# A nanobody against the strands of RaiA

Exposed β-strands pose a mixed chemical problem. They offer backbone groups for hydrogen bonding, but their side chains can place oily patches directly beside acids and bases, and a partner must accommodate them all. The target here is the ribosome-associated translation inhibitor RaiA from Candidatus Wolfebacteria, and the binder is a 112-residue nanobody. All structures and outcomes below are computed, with no experimental check.

Target sequence: MDMQINIKATNLELTPAIREYIEIKIGSLKRFLKRFEDKSEIEVFVEIARTTRHHHKGNVFYAEVTFSIGKKIFRAEHSDWNIRVAIDRVKDKLQEEIKKYKETKLKITKLK

Starting nanobody: EVQLVESGGGLVQAGGSLRLSCVASGIPSLGKKMAWYRQPPGNERDWVATIINGATDYADSVKGRFTVSRDNAKNTLYLQMNSLEPEDTATYYCWDWQRDIWGQGTLVTVSS

The two are predicted to dock like this:
Amino acid sequence: MDMQINIKATNLELTPAIREYIEIKIGSLKRFLKRFEDKSEIEVFVEIARTTRHHHKGNVFYAEVTFSIGKKIFRAEHSDWNIRVAIDRVKDKLQEEIKKYKETKLKITKLK
Amino acid sequence: EVQLVESGGGLVQAGGSLRLSCVASGIPSLGKKMAWYRQPPGNERDWVATIINGATDYADSVKGRFTVSRDNAKNTLYLQMNSLEPEDTATYYCWDWQRDIWGQGTLVTVSS
């Protein structure tokens, strides 16, 4: 199974360092997706952005990651003053979504 | 040049149905990740639905009533809207995630 990571940056520069960070962190989800290995490739859509709405004391940077397996879309987002922290939190959220999905799939299989 | 053009909006009674179309031109195919948003009068744009290839996800307020689909041969994205409510009144926009382009919008008005 291969993971193709498509990255879009909005209102910030996608430096080689940030690209490498995304590829390592989001790429680490690959081991949790091995149970779907009959798929040859999973496409992942990553957006990182600088927000322009600071007057509400919100975070400056935004990360969002989406991908699909079959009919299911996995999506997580997070904002933080540090873009790498935002990416970390999104990875953690997606890891939990994958775990939850696998648990639901196991329940369906046992009911057969 | 890449363009998205929405159509199919209009005036409809509550409980009625409409099918919106978003036609892409200037590209060989729609983006893999596409979305519908809507902007109620005097409000910000709200997310409605996302499609990644054949996988779909919906805002809670429209789940079960709206269906997003795509026809790649016609470079067209669809939004089937059933059981329309006055709260669905808005200008509806399609969005290509990768290219970050929006259509001009199509107005839907739902009367009580």

Numbering runs sequentially along each chain, without an antibody scheme. Each round mutates the best nanobody so far, called the parent, and is compared with it.

At the start, the binder's K32 and K33 in CDR1 form salt bridges with the target's E43 and E64, respectively. Its I52 and A55 in CDR2 rest on target I73, and its W97 in CDR3 lies across target K8, F45, V46 and E47.

## CDR3 between a base and an acid

Round 1 makes W97R, and predicted binding goes up. The tryptophan packs on the target and makes a backbone hydrogen bond to its K8. Arginine keeps most of that packing, hydrogen bonds to the backbone of target N6 and V46, and forms a salt bridge with E47, which binder K33 now also reaches. These polar contacts plausibly outweigh the like charge of nearby target K8. The variant becomes the parent.

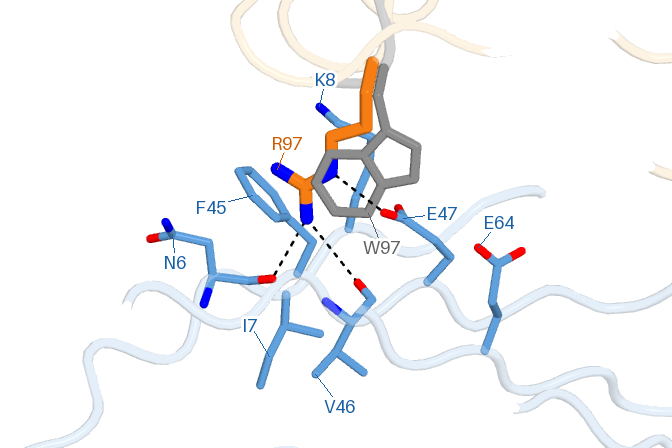
W97R beside target N6, K8, F45, V46 and E47, with the old side chain gray, the new one orange and target residues blue. Dashes in these pictures mark polar contacts in a single prediction; only those that persist from model to model count as bonds in the text.

## CDR2 and the patch around target I73

After A55V+T56V in round 2, the binder is predicted to bind far more loosely. In the parent, A55 packs against target K71 and I73, which T56 only grazes. The variant has no reliable docked arrangement, and neither mutation can be blamed individually from this round.

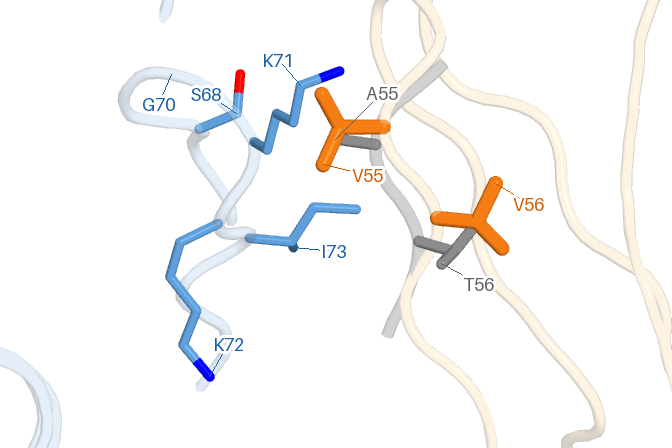
A55V+T56V near target G70, K71, K72 and I73.

The T56M+R97V variant of round 3 is predicted to bind the target much worse, and cannot be placed on it with confidence. Valine cannot reproduce the arginine's salt bridge to target E47, but the methionine in CDR2 may also contribute.

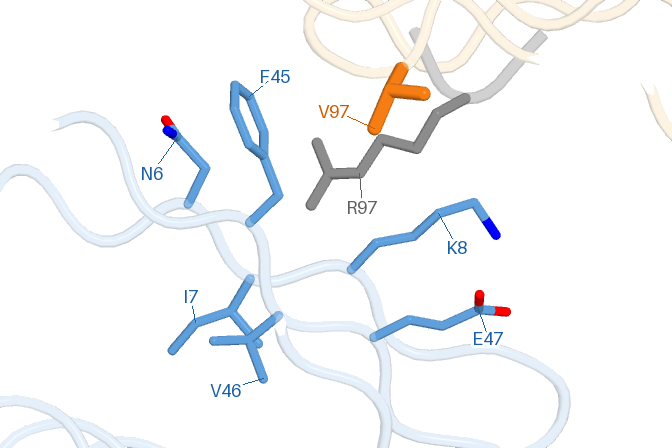
R97V with target N6, K8, F45, V46 and E47.

For A55L+D57M in round 4, predicted binding is sharply down. Both original residues pack on target I73, so larger hydrophobic groups might seem suitable, yet no dependable complex emerges. Crowding is one possible cause.

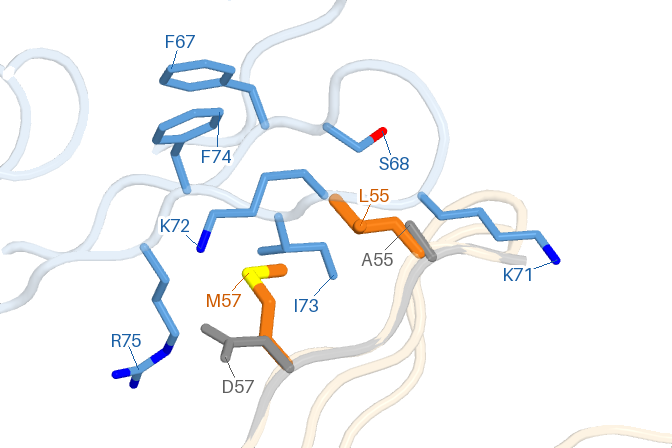
A55L+D57M near target K71, I73 and R75, with the variant laid onto the parent's pose.

## CDR3 along the target's first strand

Round 5, R99Y+D100N, brings a possible affinity gain in the prediction. Neither arginine nor tyrosine at CDR3 position 99 touches the target steadily, and asparagine gives up the packing of D100 on target K8. The contacts do not explain the gain, and the two mutations cannot be separated. Both pass into the new parent.

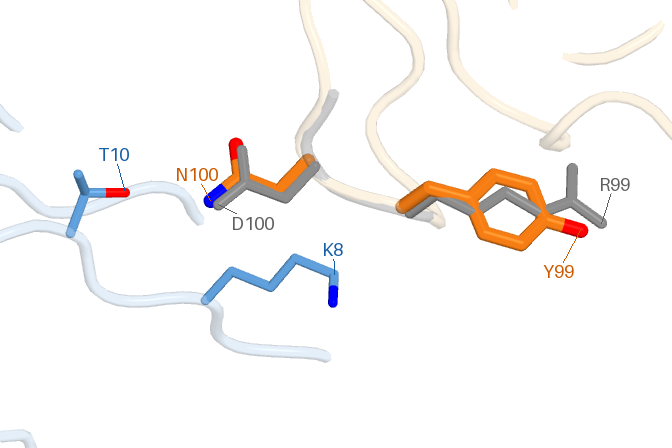
R99Y+D100N near target K8 and T10.

With D57L+R97Y in round 6, modelled binding stays put. Leucine keeps the contact with target I73 and adds R75. Tyrosine preserves the hydrogen bonds to the backbone of target N6 and V46 and packs on both residues, as well as on K8 and F45. Target E47 loses its salt bridges to binder positions 97 and 33, while binder Q98 and N100 gain hydrogen bonds to target K8 and T10. The parent is retained.

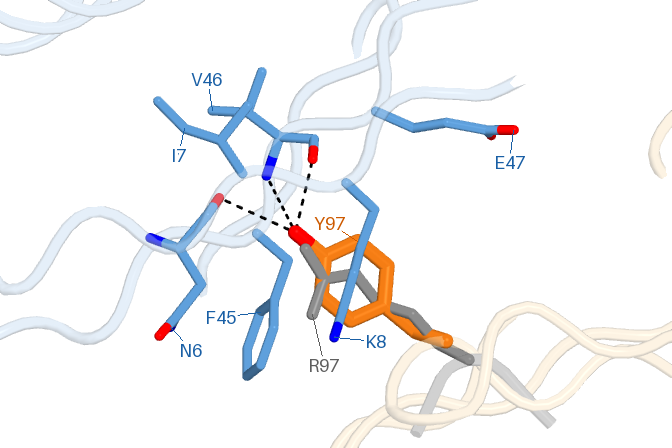
R97Y with target N6, K8, F45, V46 and E47.

After R97Y alone in round 7, the binder is expected to bind as before. The same exchange appears around CDR3, suggesting that aromatic packing and new hydrogen bonds roughly repay the lost salt bridges. By comparison, D57L seems to have mattered little in round 6. The parent keeps R97.

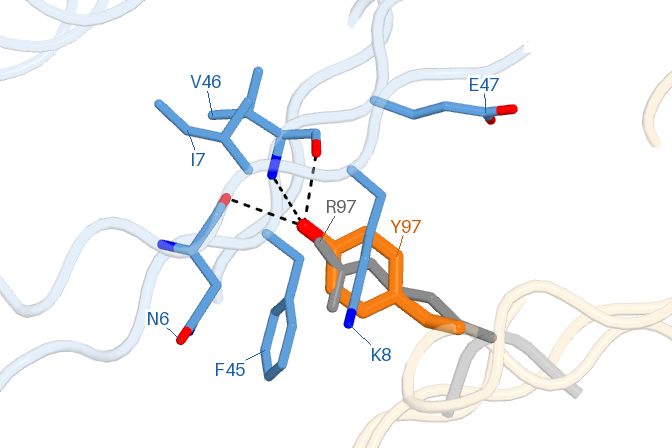
The single mutation R97Y against target N6, K8, F45, V46 and E47.

The A55K+R97N variant of round 8 is expected to bind far worse and finds no convincing position on the target. Lysine puts a positive charge where alanine touches target K71, and asparagine is probably too short to replace the arginine's contacts. Either could be responsible.

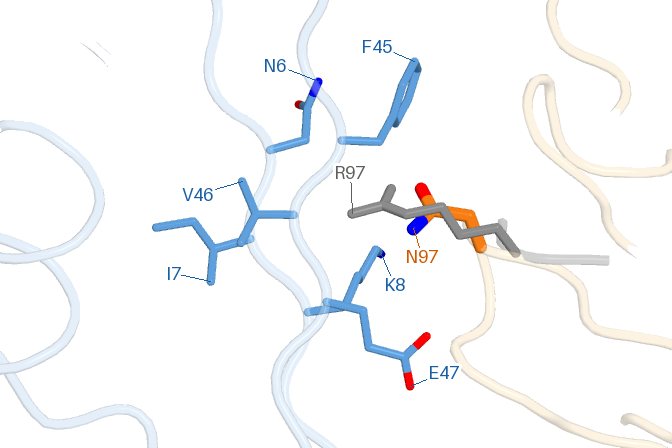
R97N with target N6, K8, F45, V46 and E47.

## The rim of the interface

For T56V alone in round 9, predicted binding is steeply down, with no trustworthy complex. The threonine's light touch on target K71 and I73 does not explain this. Valine has nearly the same shape but lacks the hydroxyl, which may help to organize CDR2. This mutation could account for round 2 without any effect of A55V.

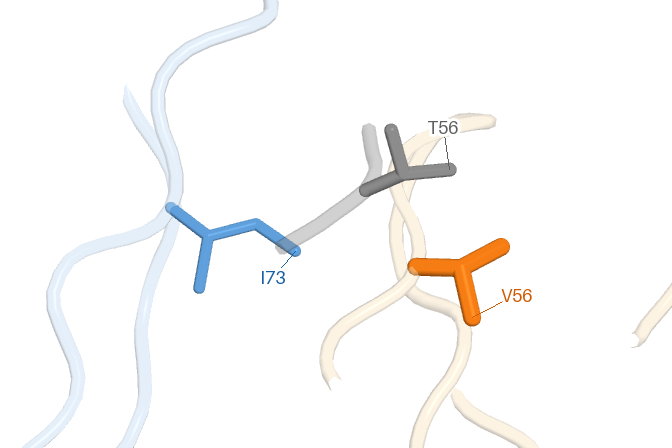
T56V beside target I73.

Round 10, K32R, is predicted to have little effect on affinity. Lysine and arginine both form the salt bridge with target E43, so either cation seems to serve at this CDR1 position. The parent keeps its lysine.

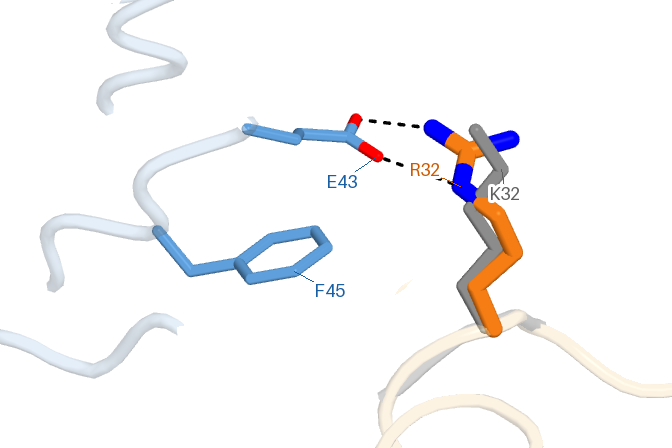
K32R beside target E43 and F45.

With T50P+T56V in round 11, computed binding drops heavily, and the docking is again uncertain. Binder T50 only brushes target I73 and R75. Proline could disturb the backbone there, but T56V is damaging enough alone to hide any such effect.

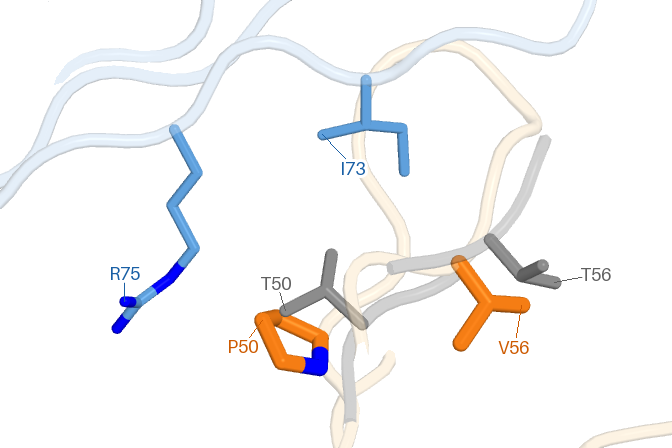
T50P+T56V near target I73 and R75, with the variant laid onto the parent's pose.

After D57E in round 12, the binder is predicted to bind more loosely. Glutamate keeps the packing on target I73 and even gains a salt bridge with K72, so the contacts do not account for the loss. An exposed ion pair may return little once two flexible side chains are restrained and partly stripped of water.

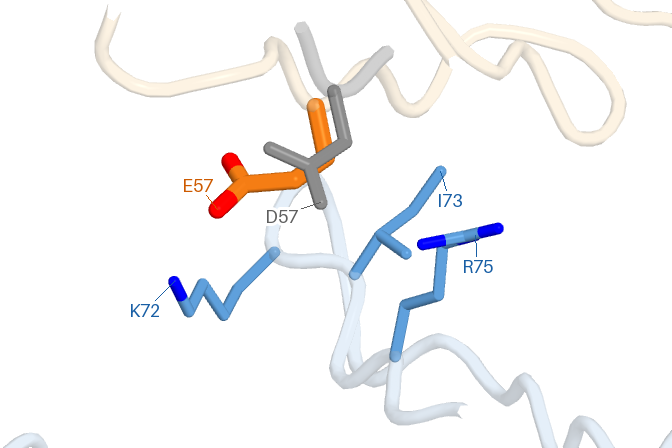
D57E with target K72, I73 and R75.

The N100Q variant of round 13 is predicted to bind the target worse. The parent's asparagine has no steady target contact, whereas the longer glutamine packs on target K8. The added contact brings no evident benefit, and the reason for the loss is unclear. N100 stays.

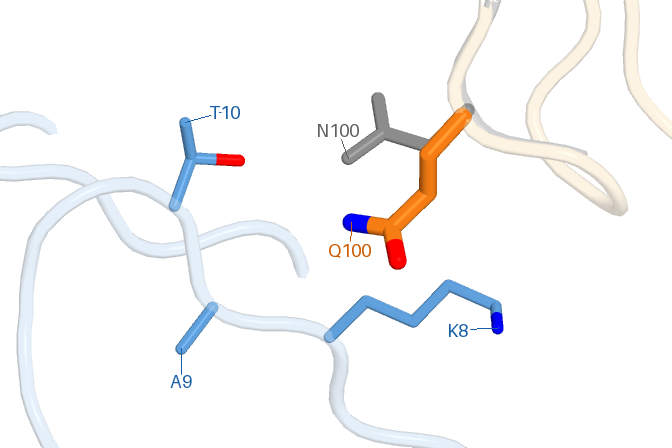
N100Q near target K8, A9 and T10.

## The surface around target F45

For K33L+R97Y in round 14, predicted binding is up. Leucine keeps the lysine's packing on target F45 and T66 but gives up the hydrogen bond to T66 and the salt bridges to E47 and E64. Y97 makes its familiar contacts, binder Q98 bonds to target K8 through the backbone, and framework Y37 gains hydrogen bonds to target E64 and R75.

Because R97Y alone was neutral, the gain points to K33L, at least alongside Y97. Leucine plausibly covers the F45 ring without the cost of burying a charge, and leaves E64 available to Y37. This variant becomes the parent.

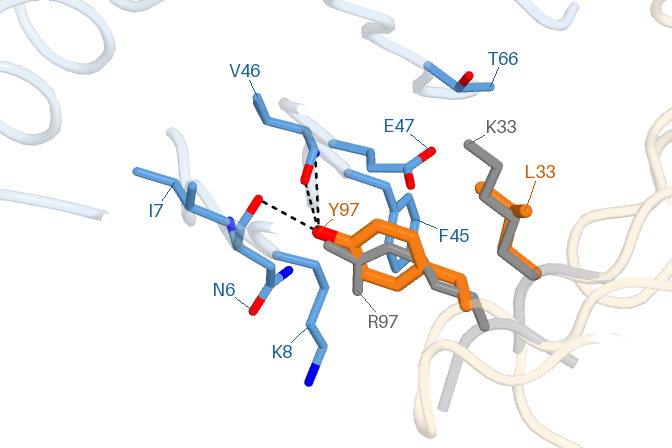
K33L+R97Y with target N6, K8, F45, V46, E47 and T66.

Round 15, Y97W+Q98G, brings a possible large affinity loss in the prediction. Tryptophan packs on the same residues as tyrosine and makes a backbone hydrogen bond to target K8, but lacks the bonds to the N6 and V46 backbone. Glycine makes no steady contact. The framework also lets go, with Y37 losing target E64 and R75, and W47 losing R75. A bulkier ring, a more flexible loop, or both may shift the binder.

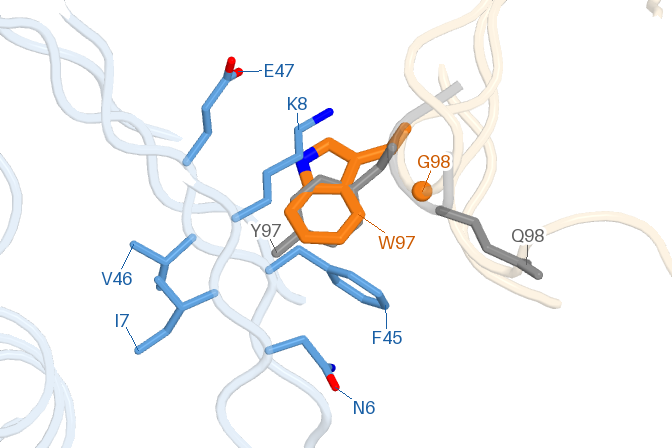
Y97W+Q98G with target N6, K8, F45, V46 and E47.

With I52T+Q98H in round 16, modelled binding falls a long way, and no well-defined complex remains. In the parent, I52 packs on target F45, F67 and I73, a hydrophobic cluster that a smaller, polar threonine probably suits poorly. Histidine might also disturb the backbone bond from position 98 to target K8, so the cause is unresolved.

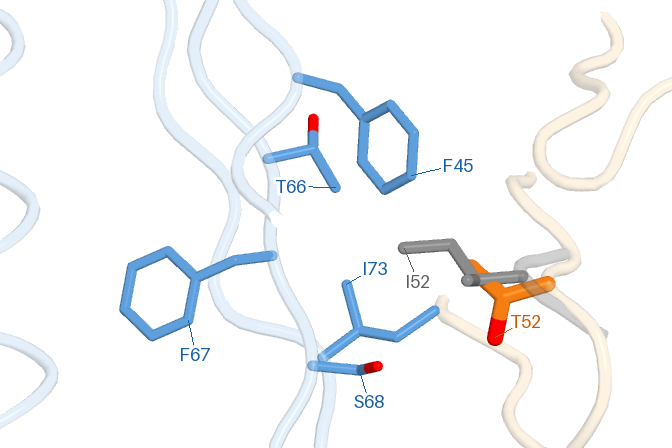
I52T near target F45, F67 and I73, with the variant laid onto the parent's pose.

After L33F in round 17, the binder is expected to bind far more loosely. Leucine packs on target F45 and T66, whereas phenylalanine has no steady contact, and binder I52 loses target F67. The rigid ring probably does not fit a space that accepts leucine or lysine.

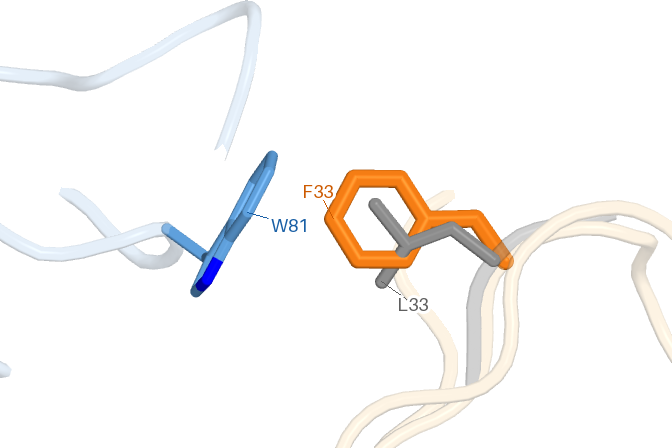
L33F with target W81, the parent binder laid onto the variant's pose.

## What the RaiA surface asks of a binder

The best design is that of round 14, carrying K33L, W97Y, R99Y and D100N relative to the start. It is predicted to bind far better than the starting nanobody, with a confidently modelled interface.

Its sequence: EVQLVESGGGLVQAGGSLRLSCVASGIPSLGKLMAWYRQPPGNERDWVATIINGATDYADSVKGRFTVSRDNAKNTLYLQMNSLEPEDTATYYCWDYQYNIWGQGTLVTVSS

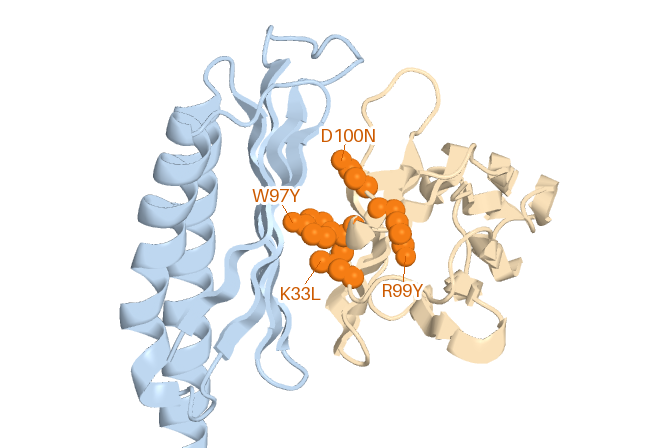
The whole final complex, with the target pale blue, the binder pale orange and side chains that differ from the start as orange spheres.

The predictions favor a hydrophobic center on target F45, covered by binder L33, I52 and Y97, with I52 extending to target F67 and I73. Position 33 does best with leucine, tested alongside Y97. Position 97 favors a long side chain that both packs and hydrogen bonds to the backbone of target N6 and V46, as tyrosine and arginine do.

Around this center, the favored design has polar contacts: a cation at binder position 32 for target E43, Y37 for E64 and R75, the Q98 backbone for K8, and N100 for T10. Y99 is retained, although its own contribution is unknown.

The predictions argue against phenylalanine at binder position 33, valine at 56, and lengthening D57 to glutamate or N100 to glutamine. Larger residues at 55 and replacements at 52 or 98 fare badly but are tried only in pairs, so keeping A55, I52 and Q98 is a precaution. Extra salt bridges are no sure route to higher predicted affinity here, and even a residue that hardly meets the target can be hard to replace.